User: The target is a STAS/SEC14 domain-containing protein from Sphingomonas.

Target sequence: MTLIPIADDPAFAAGIDPATRRLDFALFGHWDLPTVTRFETAIRATVARLPSLGIRPGDQVALFDTTRFTVQSPDVLAALGRIASDPRVTSRRIALVLASALLRMQAKRAMPHLAFFDSRDAALGWLAGNEPPPA

Starting nanobody sequence: QVQLQESGGGLVQAGGSLRLSCAASGRDLDDEVLGWFRQAPGKEREFVAAINWDGDFTNYADSVKGRFTISRDNAKNTVYLQMNSLKPEDTAVYYCAARRFLVRPGDYEYWGQGTQVTVSS

Predicted complex (target, then binder):
């Protein structure tokens, strides 16, 4: 099953795997606030597409590959944290894949409710489960 | 893993049209974004157009919007670049390139050998 592409931006990509009801995001580089605004628009577009695919919004899972995402400024992290807490775009499970200890520390502080993984395979295994998100 | 072969280049007069083809072969082409780049003598290689595997998601450089159309025939694993209203500034070697989706859009992994397009006045 191929992904349904939603965004292919120099700073991020977004797609939907309808077979697994999964949103896939990949984030790249160092961002500014205008980039966060474009990313929020892409997330909203991705979630808005779900009813046409037979997926009730909120029943999907989300994977964020941040392995090529660098350390971010405090204002970008705060903006991303507000997006991650927005109930209008929430997912049943949200997994971050990270390669950087510094980015992991930033993400845990800004978005403590997300699940964090060292590999895509571990994240995908957790996302496929039916257990509620970690507390 | 992916091999790319361009064809269809040549000499054309300004205002004319030309269609380039890029035949892709290899494994796991289902999630590949295919694109066209070009490089004029003494200049850096620049992005021209890209298309995803299902054909519905396309991107163009501003310099070619409205004149060039990228399309894809998945049964033949071939991507086309229809170039209309050609200008001398379009003269370059045109390269087909491939990358996986969810990879940085500038990070193309596979490249063809190139095909020369020359636009005369």
């Amino acid at each position: 099953m191929t992904l349904i592409p939603i965004a292919d931006d120099p700073a991020f990509a977004a797609g939907i795997d309808p077979a697994t009801r999964r949103l896939d995001f990949a984030l790249f580089g160092h961002w500014d606030l205008p980039t966060v605004t474009r990313f929020e628009t892409a997330i909203r577009a991705t979630v808005a597409r779900l009813p046409s695919l037979g997926i009730r919004p909120g029943d999907q899972v989300a994977l964020f590959d941040t392995t090529r995402f660098t350390v971010q400024s405090p204002d970008v992290l705060a903006a991303l944290g507000r997006i991650a807490s927005d109930p209008r775009v929430t997912s049943r499970r949200i997994a971050l894949v990270l390669a950087s200890a510094l980015l992991r520390m930033q993400a845990k502080r800004a978005m403590p409710h997300l699940a964090f993984f060292d590999s895509r395979d571990a994240a995908l295994g957790w996302l496929a489960g039916n257990e509620p998100p970690p507390a | 893993q992916v091999q790319l072969q361009e064809s269809g280049g040549g000499l054309v007069q300004a205002g004319g049209s030309l269609r380039l083809s890029c035949a892709a072969s290899g494994r796991d082409l289902d999630d590949e974004v295919l694109g066209w780049f070009r490089q004029a003598p003494g200049k850096e290689r620049e992005f021209v157009a890209a298309i995803n595997w299902d054909g519905d998601f396309t991107n163009y450089a501003d310099s070619v919007k409205g004149r060039f159309t990228i399309s894809r025939d998945n049964a033949k694993n071939t991507v086309y670049l229809q170039m209309n209203s050609l200008k001398p500034e379009d003269t370059a070697v045109y390269y087909c390139a491939a990358r996986r989706f969810l990879v940085r859009p500038g990070d193309y992994e596979y490249w063809g050998q190139g095909t020369q397009v020359t636009v005369s006045s």

Advisor: Every structure and binding outcome here is computed, not measured.

User: In the first trial, is F101H/P105I likely to harm binding?

Advisor: Yes, it is predicted to be harmful. Both mutations lie in the binder's CDR3 (numbering is sequential along each chain). Neither this variant nor the starting design settles into a reliable pose, so contacts cannot explain the difference. The start remains the parent sequence.

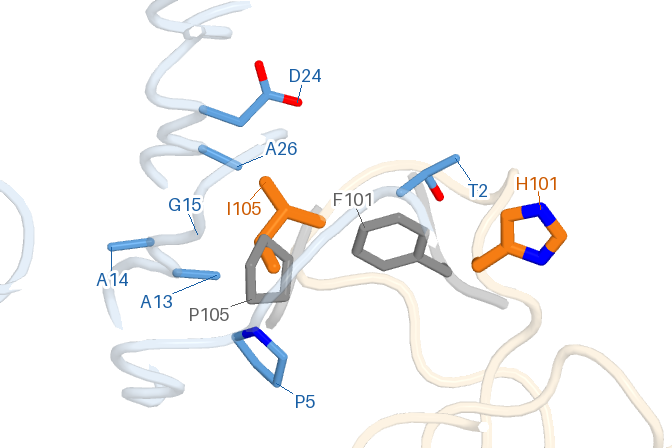
F101H/P105I near target P5, A14 and D24, with the old binder overlaid on the new pose, old side chains gray, new ones orange and target residues blue. Here and below, any dashes link polar atoms that lie close in one sampled model; the discussion ignores those that don't recur across predictions.

User: Would V103T, in CDR3, tighten or loosen the grip on the target?

Advisor: Tighten it, by prediction. A credible pose emerges, with binder T103 grazing target D8, F28 and R68. Threonine is about the size of valine but carries a hydroxyl, which may suit these partly charged surroundings, though such light contact explains little. V103T joins the parent sequence.

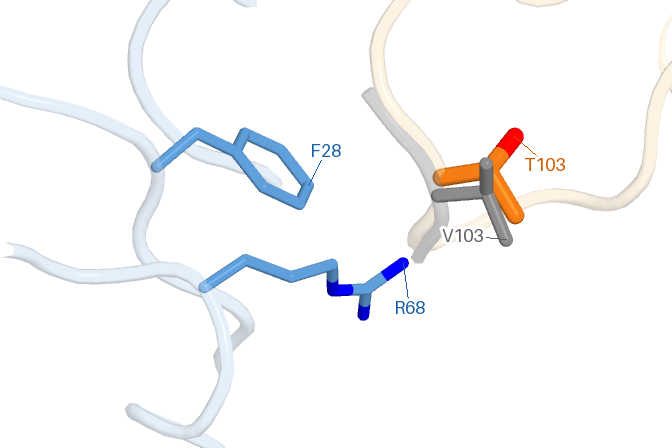
V103T with target F28 and R68.

User: True or false: D31S/F57Y/T103V makes the nanobody a weaker binder.

Advisor: True, it is predicted to be far weaker, and the pose becomes uncertain. In the parent sequence, D31 in CDR1 hydrogen-bonds to the backbone of target L3, and F57 in CDR2 lies along the target's P5 to D8 strand. Undoing the helpful threonine is a plausible cause, but the other mutations may contribute. None is kept.

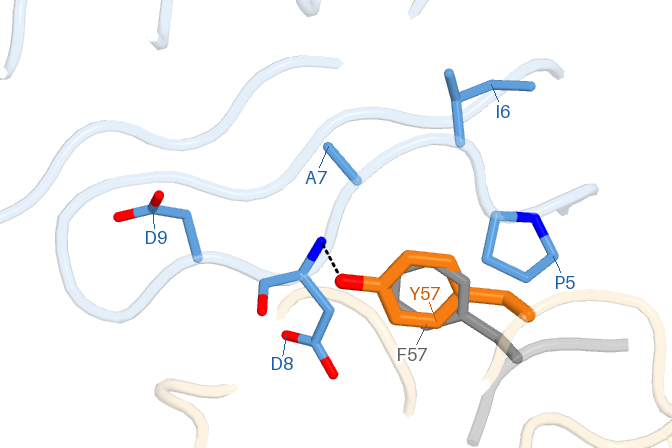
F57Y beside target residues P5 to D9.

User: Is W53H/F57I, in CDR2, likely to hurt binding?

Advisor: No, it is likely beneficial. Binder W53 rests against target L3 and P5, whereas H53 only brushes T2. I57 covers the same P5 to D8 stretch as F57, so an aromatic ring seems unnecessary there. The contacts reveal no obvious source for the gain, and both mutations carry forward.

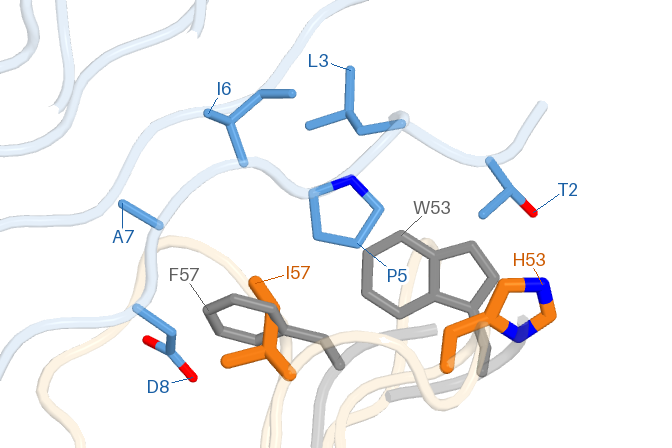
F57I and W53H with target T2, L3 and P5 to D8.

User: Would N52H/H53W/L102M strengthen or weaken the hold?

Advisor: Strengthen it, in the model. In CDR2, H52 keeps asparagine's contact with target P5 and adds a hydrogen bond to D8. The restored W53 finds no lasting partner, and binder D54 leaves P5. In CDR3, M102 retains leucine's contacts with target L3, A13, D24 and A26, reaches F25, and hydrogen-bonds through its backbone to R68.

Histidine can donate a hydrogen bond to a carboxylate, and flexible methionine may fit the strand surface better, but the credit cannot be divided. All three enter the parent sequence.

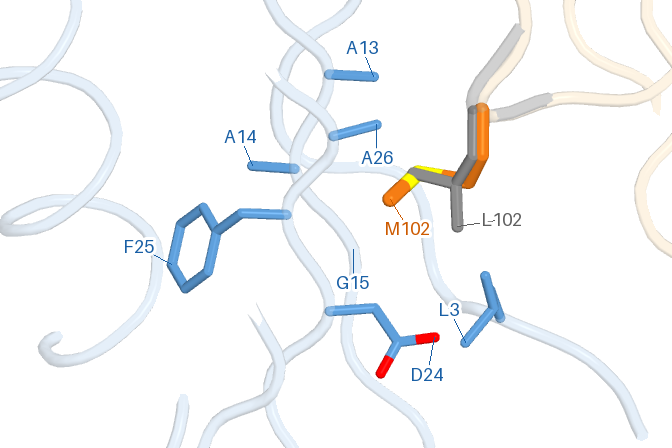
L102M among target L3, A13 to G15 and D24 to A26.

User: True or false: H52F/M102G weakens binding.

Advisor: True, the predicted loss is large, and no dependable pose remains. Phenylalanine cannot make binder H52's hydrogen bond to target D8, and glycine removes the side chain that spans target L3, A13 and D24 to A26. Either could be responsible, and the parent sequence stands.

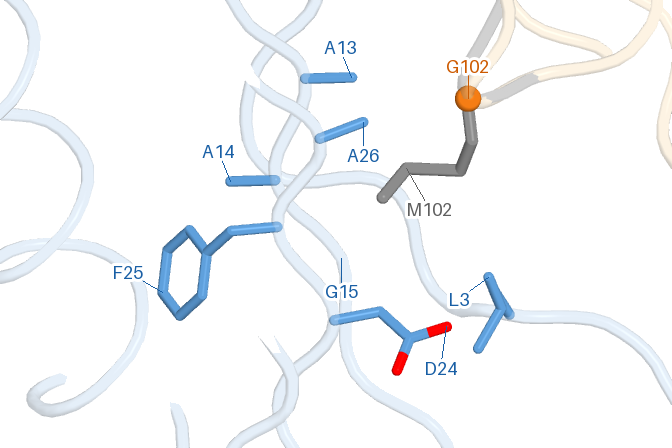
M102G with target L3, A13 to G15 and D24 to A26.

User: Is D31S/R104F/P105S likely to be harmful?

Advisor: Yes, likely very harmful. In the parent sequence, binder D31 touches target T2 and bonds to the L3 backbone, while R104 and P105 in CDR3 lean on the loop residues F28 and P10, respectively. The variant cannot be placed with confidence, so the damaging mutation is unclear. All are dropped.

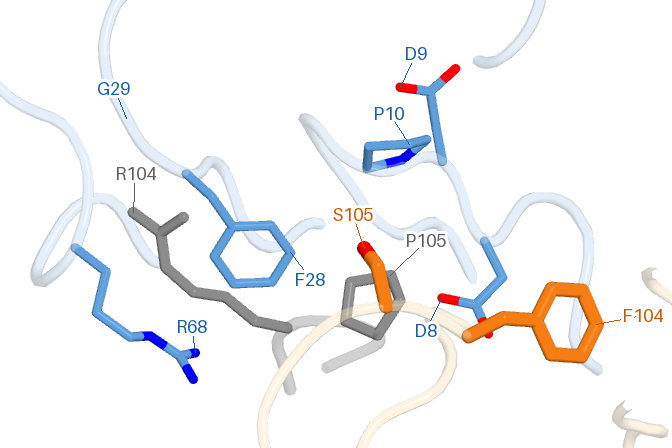
R104F/P105S overlaid on the earlier design's pose, near target D8 to P10, F28, G29 and R68.

User: Would R99K/F101L/T103E, all in CDR3, tighten or loosen the grip?

Advisor: Loosen it greatly, according to the prediction. Binder R99 forms a salt bridge with target D8, which the shorter lysine merely skims. F101 spreads over target L3, P5, D8, A13 and A14, while leucine reaches only L3 and P5. Binder D31 also loses its hold on T2 and L3, and I57 leaves A7.

E103 gains a salt bridge to target R68, but that apparently cannot offset the losses. The parent sequence is unchanged.

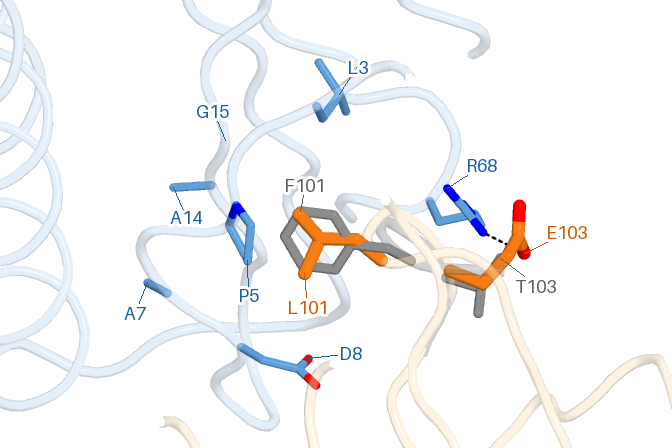
F101L/T103E with target L3, P5, D8, A14 and R68.

User: True or false: M102I/R104M gives a weaker binder.

Advisor: True, it is expected to be much weaker, with no trustworthy pose. Isoleucine branches next to the backbone and may fit poorly where M102 lies across the target's strands. Binder R104, against target F28, changes too, so this is only an inference. Neither mutation is kept.

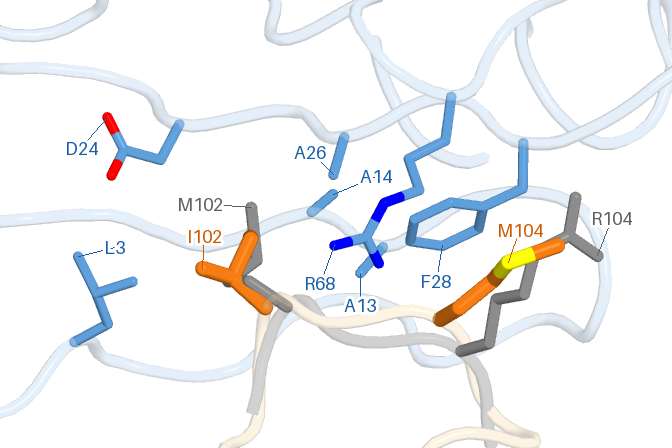
M102I/R104M with target L3, A13, D24, A26, F28 and R68.

User: Is D54I/P105L likely to damage binding?

Advisor: No, it is predicted to help. In CDR2, D54 touches target T2, whereas I54 settles against P5, a natural partner for a nonpolar side chain. In CDR3, L105 extends proline's contact with target P10 to D8 and D9. This added packing plausibly outweighs the loss of binder D31's contacts with T2 and L3, and of I57's with A7. The pair joins the parent sequence.

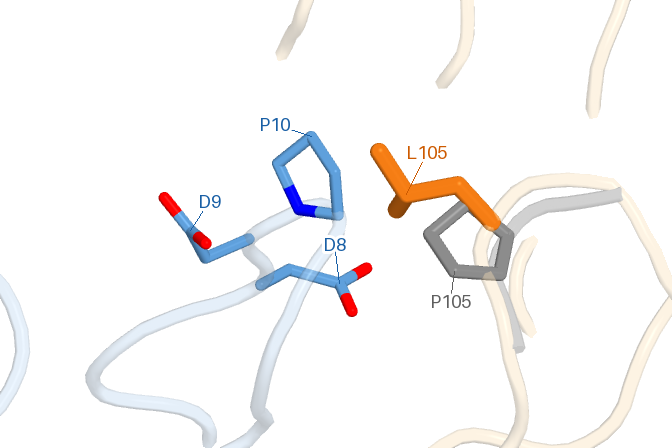
P105L beside target D8, D9 and P10.

User: Would R104Y/L105V tighten or loosen the hold?

Advisor: Neither, likely. Binder Y104 keeps the contact with target F28 and adds P10, while the smaller V105 keeps D8 and P10 but misses D9. Binder I57 regains A7, and D107 forms a salt bridge with target R68 as M102's backbone bond to it disappears. These exchanges seem to cancel, and the parent sequence stays.

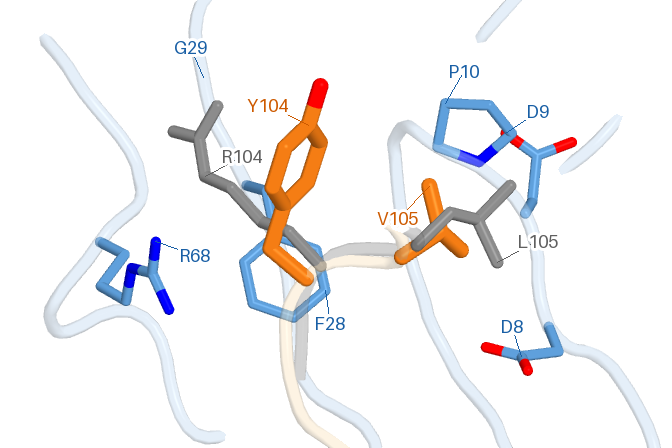
L105V/R104Y with target D8 to P10, F28, G29 and R68.

User: True or false: D31N/R104A weakens the binder.

Advisor: False; its predicted binding hardly shifts. Binder D31 only grazes the target's N-terminus, whereas N31 hydrogen-bonds to the backbone of M1 and L3, and I57 again reaches A7. Even alanine at binder position 104 still meets target F28, suggesting that arginine's length and charge are dispensable. With no clear gain, neither mutation is adopted.

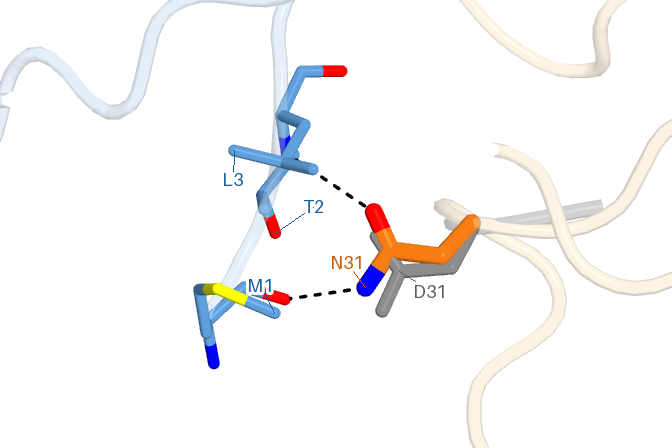
D31N beside target M1, T2 and L3.

User: Is I54D/M102I/L105K likely to be harmful to binding?

Advisor: Yes, likely severely so, and the pose is no longer reliable. Charged residues replace binder I54 on target P5 and L105 on D8 to P10. Aspartate at 54 was tolerated in earlier parent sequences, while M102I again accompanies a lost pose, making it a suspect, though it is never tried alone. The parent sequence holds.

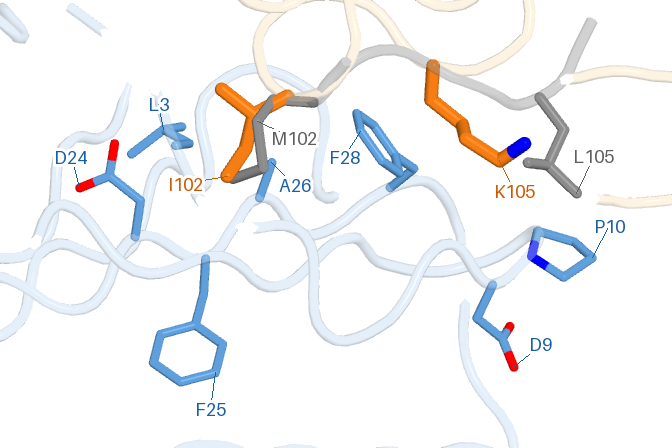
M102I/L105K with target L3, D9, P10, D24 to A26 and F28.

User: Would D30Y/I54V/R99Q firm up or loosen the grip?

Advisor: Loosen it sharply, in the model, and the pose shifts. In CDR1, Y30 sits against target T2, which D30 only brushes. But V54 has just glancing contact with P5 and its neighbors, and neutral Q99 gives up the salt bridge to target D8 without finding another partner. That loss is a plausible contributor. Nothing carries forward.

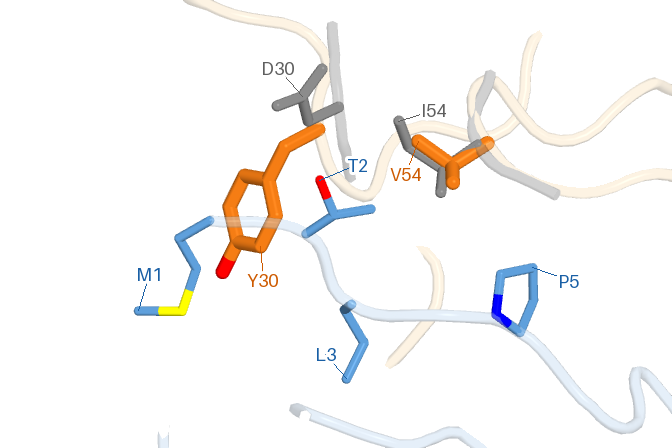
I54V/D30Y with target M1, T2, L3 and P5.

User: True or false: D31F/I54K reduces binding.

Advisor: True, a large drop is predicted. Binder F31 has no consistent contact with the N-terminal residues that D31 skims. K54 trades isoleucine's packing against target P5 for faint touches on M1, T2, L3 and P5. Lysine may suit this largely nonpolar patch poorly, though its effect cannot be separated from that of D31F. Both are discarded.

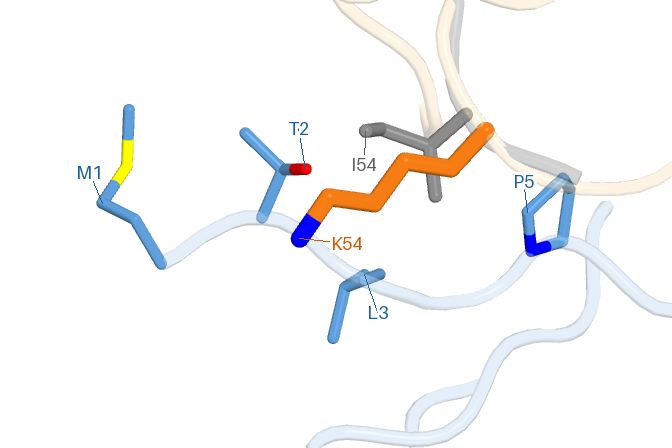
I54K with target M1, T2, L3 and P5.

User: Is V33I/I57F/F101L likely to impair binding?

Advisor: Yes, the predicted harm is large. Binder position 33 in CDR1 still just grazes target D8, and F57 meets P5 and I6 as isoleucine does. The conspicuous change is at 101, where phenylalanine covers target L3, P5, D8 and A13 to G15, but leucine holds only P5. A new hydrogen bond from binder D30 to target T2 does not appear to compensate. The parent sequence is retained.

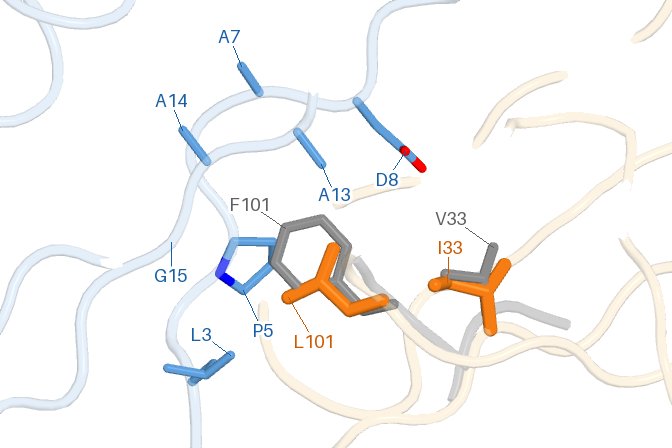
F101L/V33I with target L3, P5, A7, D8 and A13 to G15.

User: Which design is best overall?

Advisor: The one carrying N52H/D54I/F57I/L102M/V103T/P105L. It has a confidently modelled interface and is predicted to bind far better than the start.

Its sequence is: QVQLQESGGGLVQAGGSLRLSCAASGRDLDDEVLGWFRQAPGKEREFVAAIHWIGDITNYADSVKGRFTISRDNAKNTVYLQMNSLKPEDTAVYYCAARRFMTRLGDYEYWGQGTQVTVSS

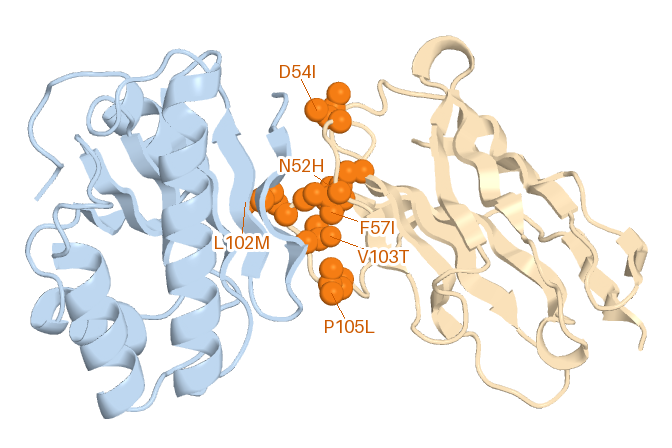
The final complex, with the target pale blue, the binder pale orange and side chains that differ from the start as orange spheres.

User: What does this target want from a binder?

Advisor: The predictions favor nonpolar coverage of its strands, with polar partners for target D8. Binder R99 supplies a salt bridge to D8, and H52 a hydrogen bond. The broad ring of F101 covers target L3, P5 and A13 to G15, while flexible M102 extends across D24 to A26.

Around that core, they favor isoleucines at binder 54 and 57 against target P5, leucine at 105 against D8 to P10, and threonine over valine at 103, the only preference tested in isolation. Position 104 seems permissive, with arginine, tyrosine and alanine all meeting target F28.

They disfavor designs that replace R99, shrink F101 to leucine, put glycine or isoleucine at 102, or place lysine at 54, although each of these came with other mutations. In the models, a new bond at the edge of the interface does not make up for contacts lost at its center.